Designing a nanobody against ribosomal protein uL24

A glutamate in a surface loop, with a leucine and an arginine nearby, marks this binding site on large ribosomal subunit protein uL24 from Spirochaetales. The binder is a nanobody of 121 residues. All structures and binding outcomes here are computed, not measured.

Target sequence: MQNKTTVNTKLKKNDLVMVVSGKEKGKTGRILKLDLNKGRVIVEGVNMVKKAVRRKDQNDRGGIMEIEGSIHISNVMAVDKSGKPTRLTFTLDNGKKVRTSVRTGEAL

Starting nanobody: DVQLQESGGGSVQAGGSLTLSCTASGLDPRRTSMGWYRQAPGKERELIATIFRLGLIYYKDSVQGRFIITRDNTGDNTKSTVTLQMNRLKPEDTAVYYCNTRNVRTGRETWGQGTRVTVSS

The two are predicted to dock like this:
Amino acid sequence: MQNKTTVNTKLKKNDLVMVVSGKEKGKTGRILKLDLNKGRVIVEGVNMVKKAVRRKDQNDRGGIMEIEGSIHISNVMAVDKSGKPTRLTFTLDNGKKVRTSVRTGEAL
Amino acid sequence: DVQLQESGGGSVQAGGSLTLSCTASGLDPRRTSMGWYRQAPGKERELIATIFRLGLIYYKDSVQGRFIITRDNTGDNTKSTVTLQMNRLKPEDTAVYYCNTRNVRTGRETWGQGTRVTVSS
């Protein structure tokens, strides 16, 4: 019997989310990756960290590339059509299950 | 500031292919994601494909495997062209297609004027 111990979320790749706590609070971006085993998410434009990149070219001094670091999934919420963070639920739309903003009652 | 120029589109029979192109100027490609939306008659505009600033790609399920988005940034870092290759077109793909850019730091979006695609059975 498989027991699910991962973070339970309705968030998906490419959802627009807002950071609701922590150092990045107030920033928005689309989800690039989810790691539900670790409960972490990578959001475009959020938690930018600098990483030295080494090239194998003799004249390459190396470069600095900014990439998104992961943040804990509890620090983000989906953004609904009104532009505000919301929890998600499922409702039926023409017999099909859709993710819906708890705040507005409208599909995401 | 950001300006979009769309091209492509037109009419094809079901099973055919079309390629849409969108050139954005006045942007920093490293801070901008780009994508395609479409709006069928009587329906809301829907996102169908996104190419993020570092090249990661998202497709809506209904177009996955049939549509291919690609992005080419110019060497002067002032223009970015996104292309949507649409294959095995179906009548339900009939819509006005819109190019979109999103600045990842500000959330600011810019929209194209729209390109009509008609797929006849």

Numbering is sequential along each chain, without an antibody scheme, and the glutamate is target E44. The nanobody meets it with F52 and R53 from its second binding loop, CDR2, and V104 from its third, CDR3.

Should I expect Y to R at position 58 of the nanobody to boost binding? No, expect a decline. In CDR2, Y58 rests against target N14, while the arginine candidate has no reliable predicted pose. A flat ring may suit the asparagine's amide better than a flexible, charged chain does.

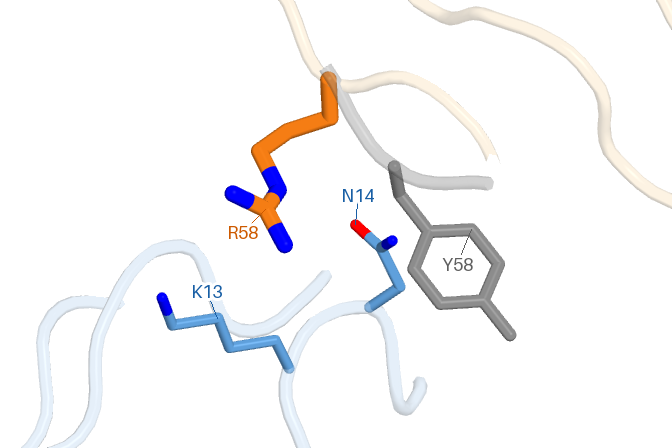
Y to R at position 58 beside target K13 and N14, with the old side chain gray, the new one orange and target residues blue. Each close-up shows one of several predicted models, with close polar atoms joined by dashes; a bond that most other predictions lack is treated as absent in the text.

Is a candidate with T to N at position 50 and Y to E at position 58 a better binder than the start? No, it is predicted to be poorer. Both CDR2 residues originally face target N14, T50 only grazing it, and the new contacts are uncertain. Losing the ring may matter, but the mutations' effects cannot be separated.

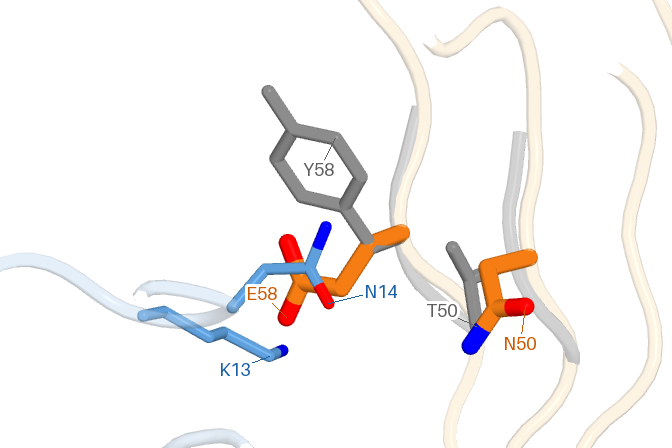
T to N at position 50 and Y to E at position 58, overlaid on the earlier pose near target K13 and N14.

Suppose V to Y at position 104 were present. Would the nanobody become a poorer binder? No, it is predicted to be about as good as before. The valine lies against target E44, and tyrosine extends that contact to G45 and M48. The wider reach brings no evident benefit, so valine stays.

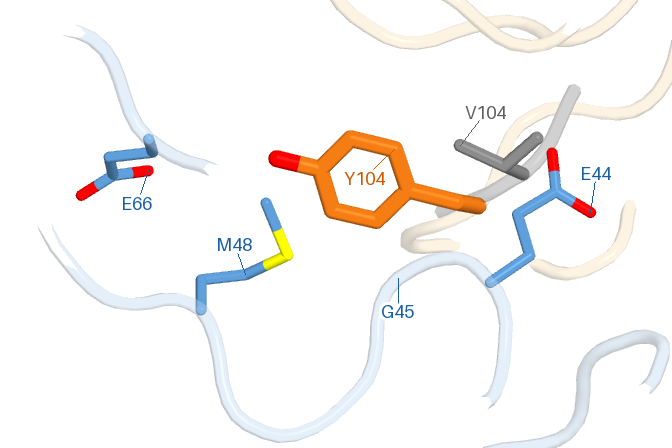
V to Y at position 104, with target E44, G45, M48 and E66.

Does the candidate with S to N at position 33 and Y to N at position 58 lose affinity? No, predicted affinity is preserved. In CDR1, N33 hydrogen-bonds to target E44, which serine hardly reaches. Binder N58 lies against target K13 and N14 and hydrogen-bonds to N14 and the I31 backbone. The pose shifts: binder R102 trades its hydrogen bond to target T28 for a salt bridge with target E44, and binder F52 leaves that glutamate. Gains and losses may cancel, and neither mutation is kept.

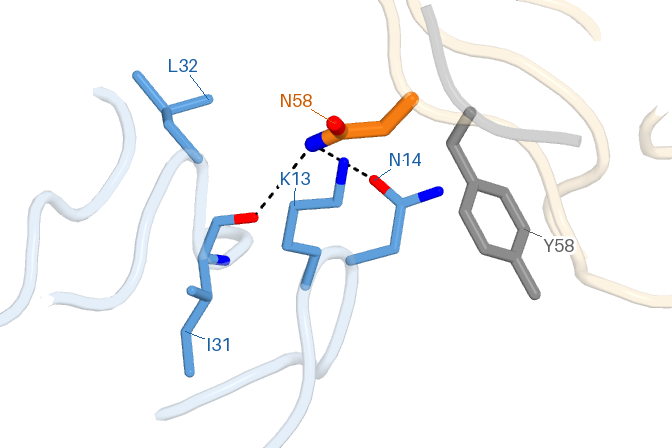
Y to N at position 58, with target K13, N14, I31 and L32.

Assume I to V at position 57 and Y to F at position 58 were introduced. Is binding predicted to drop? No, it is predicted to rise, making this the best design so far. Binder I57 brushes target K13, whereas valine makes no lasting contact. F58 still rests on target N14, suggesting that the tyrosine hydroxyl is dispensable. The contacts do not explain the gain or assign it to either mutation.

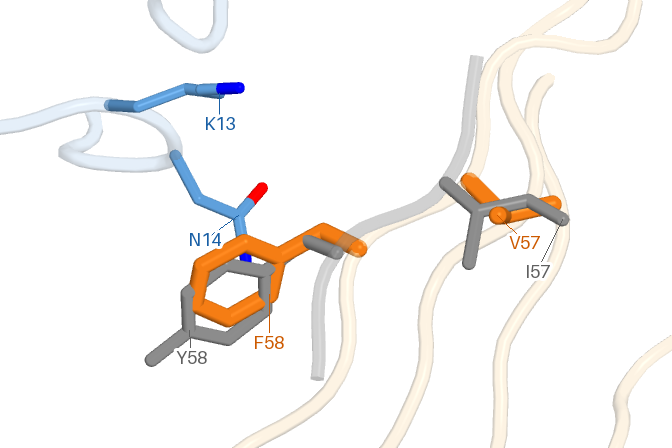
I to V at position 57 and Y to F at position 58, with target K13 and N14.

Should I expect R to K at position 102 to strengthen binding? No, expect it to weaken. This CDR3 arginine hydrogen-bonds to target T28, and the lysine candidate cannot be placed with confidence. Since both are positive, arginine's reach or its flat, hydrogen-donating tip probably matters.

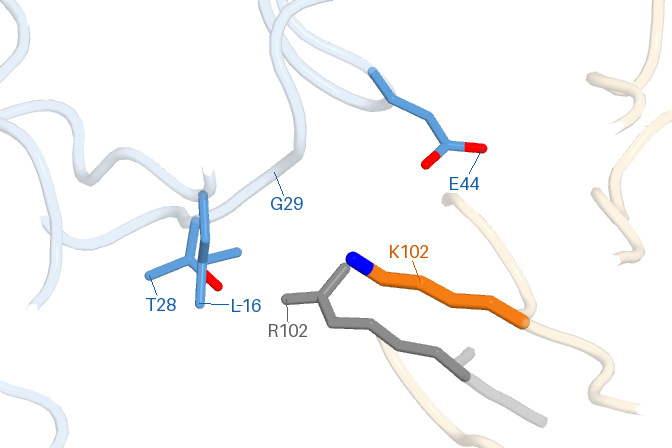
R to K at position 102, with target L16, T28, G29 and E44.

Is the version with L to N at position 54 a better binder than the best design so far? No, it is modelled as poorer. This CDR2 leucine lightly touches target M65 and I67, and asparagine leaves the pose uncertain. A polar amide may be ill suited to those hydrophobic neighbours.

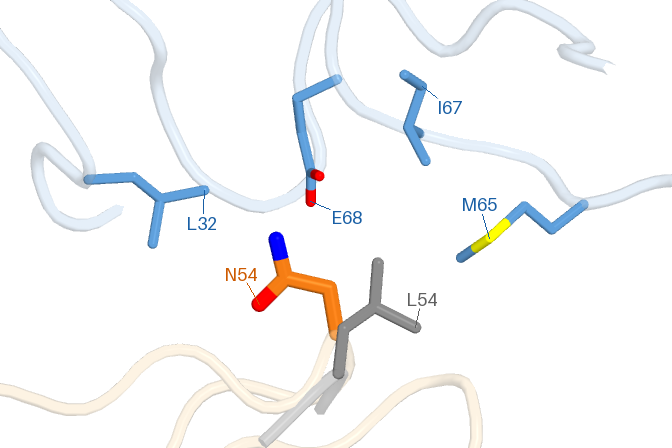
L to N at position 54, with target L32, M65, I67 and E68.

Suppose R to Q at position 102 were present. Would binding suffer? Yes, it is predicted to be far poorer. Glutamine can donate hydrogen bonds, but no dependable pose shows it replacing arginine at target T28. Its shorter, neutral side chain may be inadequate there.

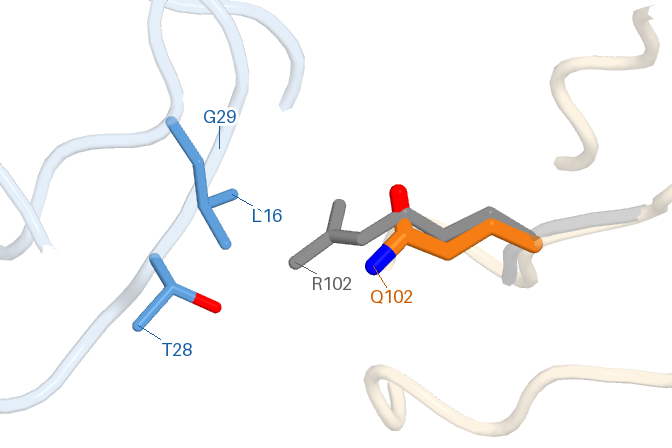
R to Q at position 102, overlaid on the earlier pose near target L16, T28 and G29.

Does the candidate with R to H at position 102 lose affinity? Yes, a large loss is predicted, with no clear binding arrangement. Histidine is compact and mostly uncharged, and probably cannot reproduce arginine's bond to target T28.

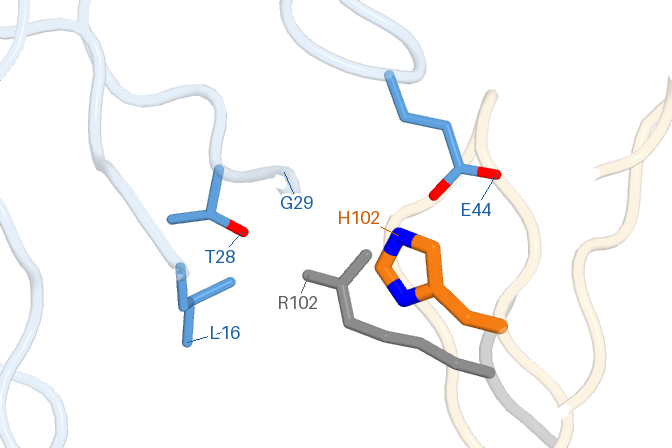
R to H at position 102, with target L16, T28, G29 and E44.

Assume F to A at position 52 were introduced. Is binding predicted to drop? No, it is predicted to rise, and alanine is carried forward. The phenylalanine presses against target N14, R30, L32 and E44, while alanine only skims the last two. Binder F58 meanwhile gains contact with target K13. Removing bulk may let CDR2 settle more comfortably, even though position 52 itself touches less.

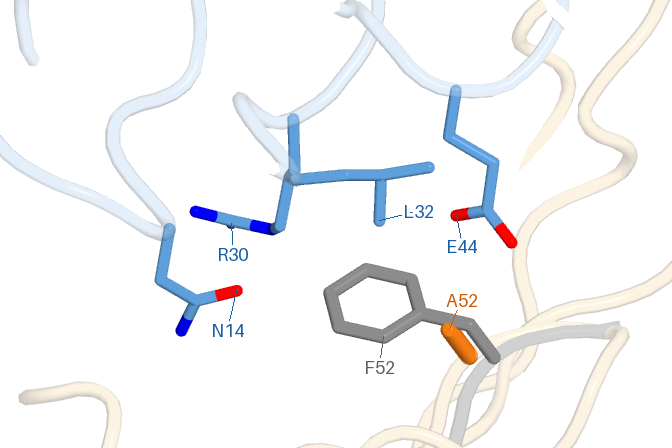
F to A at position 52, with target N14, R30, L32 and E44.

Should I expect A to R at position 52 to boost binding? No, expect a steep decline. Alanine sits near target L32 and E44, so a salt bridge might seem possible, but no trustworthy pose emerges. Arginine may crowd the space or be repelled by target R30.

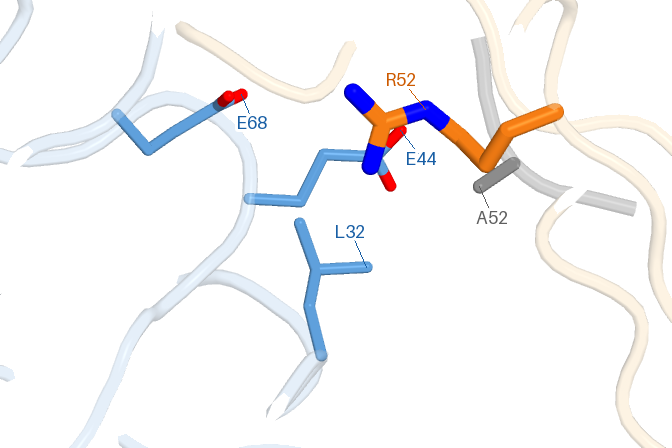
A to R at position 52, overlaid on the earlier pose near target L32, E44 and E68.

Does F to R at position 58 make a better binder than the best design so far? No, a far poorer one is predicted. The ring lies against target K13, N14 and L32, and the arginine candidate's placement is unresolved. It probably sacrifices that packing while bringing positive charge near the lysine.

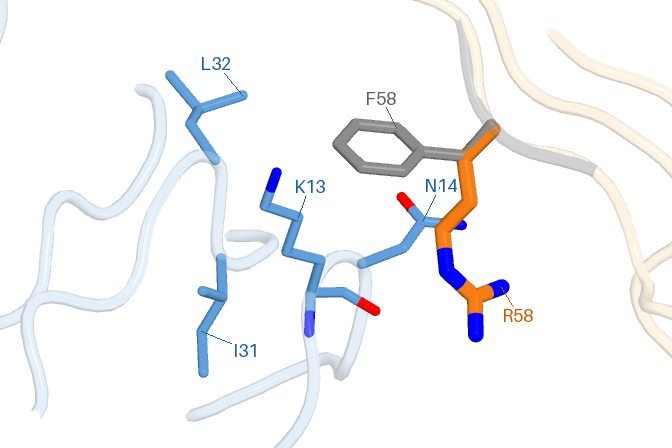
F to R at position 58, overlaid on the earlier pose near target K13, N14, I31 and L32.

Suppose R to T at position 102 were present. Would the nanobody become a poorer binder? Yes, a much poorer one is expected. Arginine now hydrogen-bonds to both the side chain and backbone of target T28. Threonine gives no convincing pose and is probably too short to span the gap.

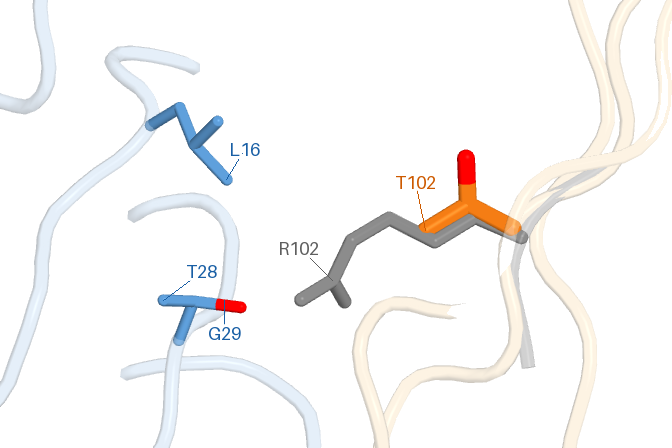
R to T at position 102, overlaid on the earlier pose near target L16, T28 and G29.

Does the candidate with F to W at position 58 lose affinity? No, it gains predicted affinity and becomes the best design so far. Phenylalanine contacts target K13, N14 and L32, while tryptophan keeps only N14. Its broader ring may cover that amide better, though the contacts alone do not explain the gain.

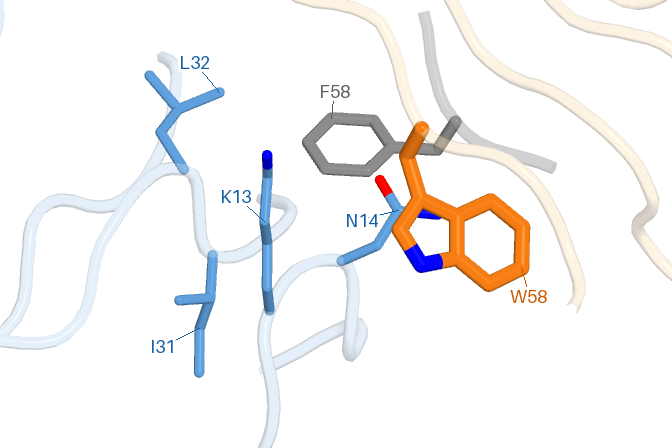
F to W at position 58, with target K13, N14, I31 and L32.

Assume R to Y at position 53 were introduced. Is binding predicted to drop? Yes, sharply. Binder R53 lies against target E44 and hydrogen-bonds to it through its own backbone. It also bonds to the backbone of target E66 and forms a salt bridge with E68. Tyrosine leaves the pose in doubt, plausibly because a neutral ring cannot complement this acidic patch.

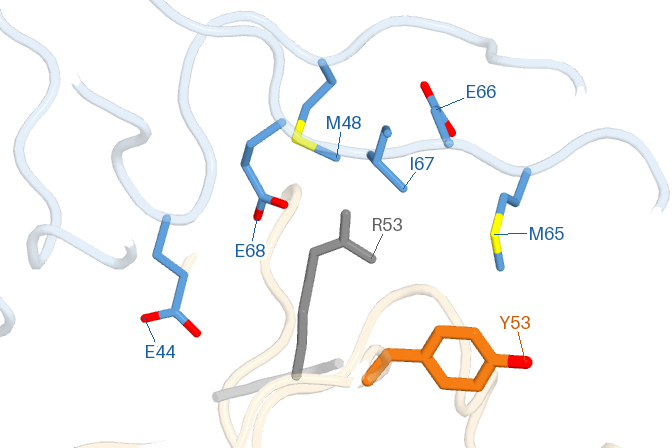
R to Y at position 53, with target E44, M48, M65, E66, I67 and E68.

Should I expect R to Y at position 105 to boost binding? No, expect little change. This CDR3 arginine sits near target K27, a like charge. Tyrosine removes that pairing, rests on target M48 and hydrogen-bonds to E66, but binder R53 loses its packing against target E44. The effects may offset each other, and arginine stays.

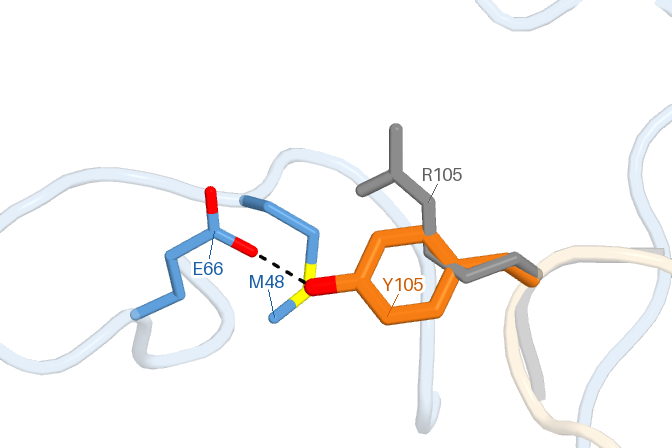
R to Y at position 105, with target M48 and E66.

Is the version with S to H at position 33 a better binder than the best design so far? No, it is predicted to be far poorer. Serine just reaches target E44, and histidine yields no settled pose. Asparagine is tolerated here in an earlier paired candidate, so the bulkier ring may be the difficulty.

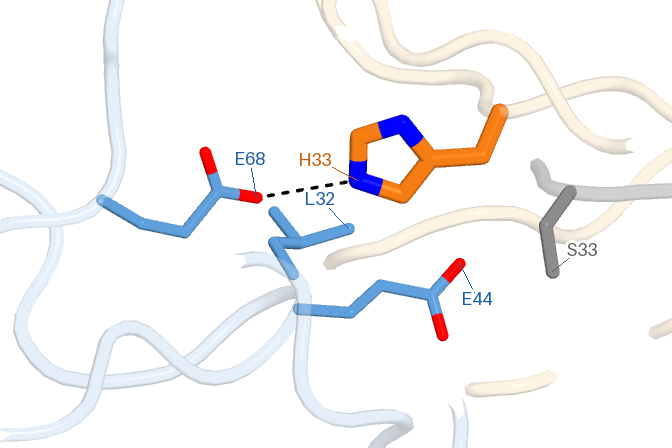
S to H at position 33, with target L32, E44 and E68.

Suppose W to D at position 58 were present. Would binding suffer? Yes, a large decline is predicted. Aspartate still touches target N14 and adds a hydrogen bond to it. Binder S33 gains a hydrogen bond to target E44, while binder R53 stops packing there. The new bonds apparently cannot repay the lost ring and the cost of drawing a charge out of water.

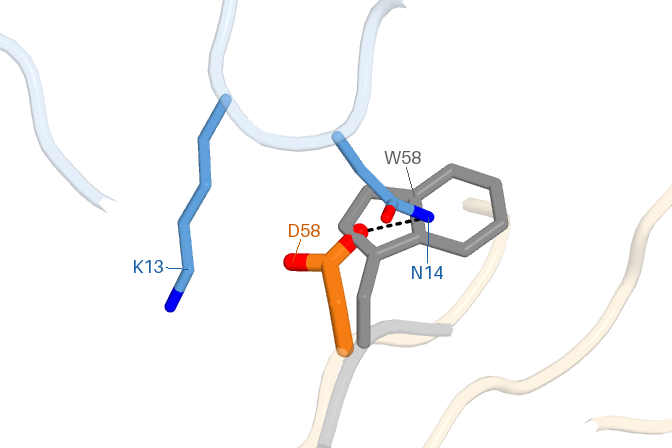
W to D at position 58, with target K13 and N14.

Does the candidate with R to M at binder position 30 and A to P at position 52 lose affinity? Yes, predicted affinity falls steeply. In CDR1, methionine firms up a faint contact with target M65, and in CDR2 proline does likewise with target L32. Binder S33 hydrogen-bonds to target E44, and the binder's V57 backbone to target K13. However, binder R53 loses its backbone bond and packing with target E44. Proline may distort the adjacent backbone, but neither mutation is tested alone.

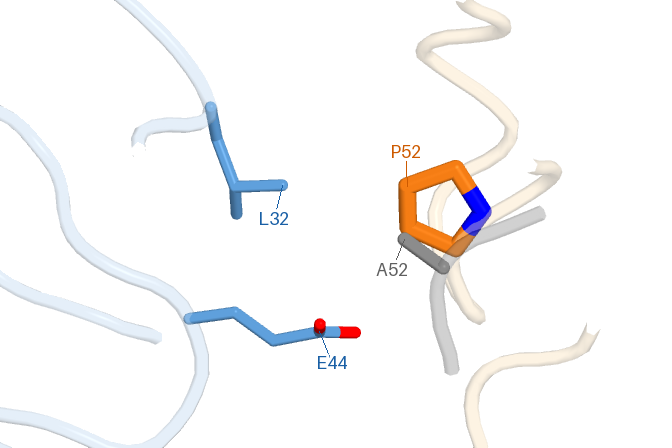
A to P at position 52, with target L32 and E44.

The best design overall carries F to A at position 52, I to V at position 57 and Y to W at position 58. It is predicted to bind far better than the start, with a confidently modelled interface.

Final nanobody: DVQLQESGGGSVQAGGSLTLSCTASGLDPRRTSMGWYRQAPGKERELIATIARLGLVWYKDSVQGRFIITRDNTGDNTKSTVTLQMNRLKPEDTAVYYCNTRNVRTGRETWGQGTRVTVSS

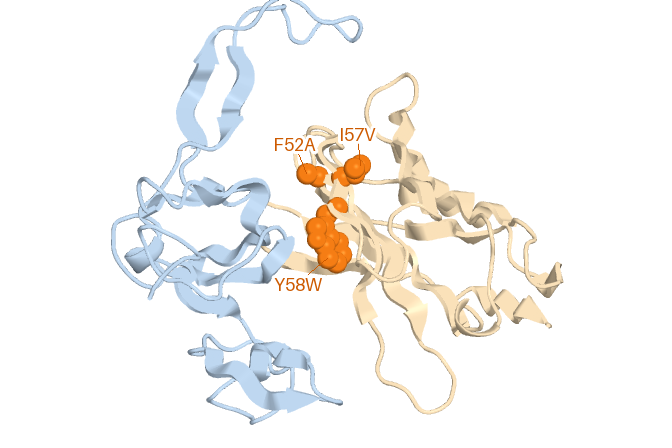
The whole final complex, with the target pale blue, the binder pale orange and side chains that differ from the start as orange spheres.

What does this target want from a binder? The predictions favor arginine at binder position 53, against the acidic patch around target E44 and E68, and arginine at 102, bonding to target T28. They favor an aromatic ring at 58 over target N14, with tryptophan the best tried, along with a small alanine at 52 and a hydrophobic leucine at 54 beside target M65. Supporting contacts, untested by mutation, join binder R31 to target E66, binder Y37 to target R30, binder E44 to target K81, binder T50 to target N14, and binder L56 to target K13 and L32.

The predictions disfavor charge at binder position 58, arginine at 52, histidine at 33, tyrosine at 53 and every replacement tried at 102, even lysine. Proline at 52 is suspect, and the extra contacts from tyrosine at 104 or 105 bring no predicted advantage.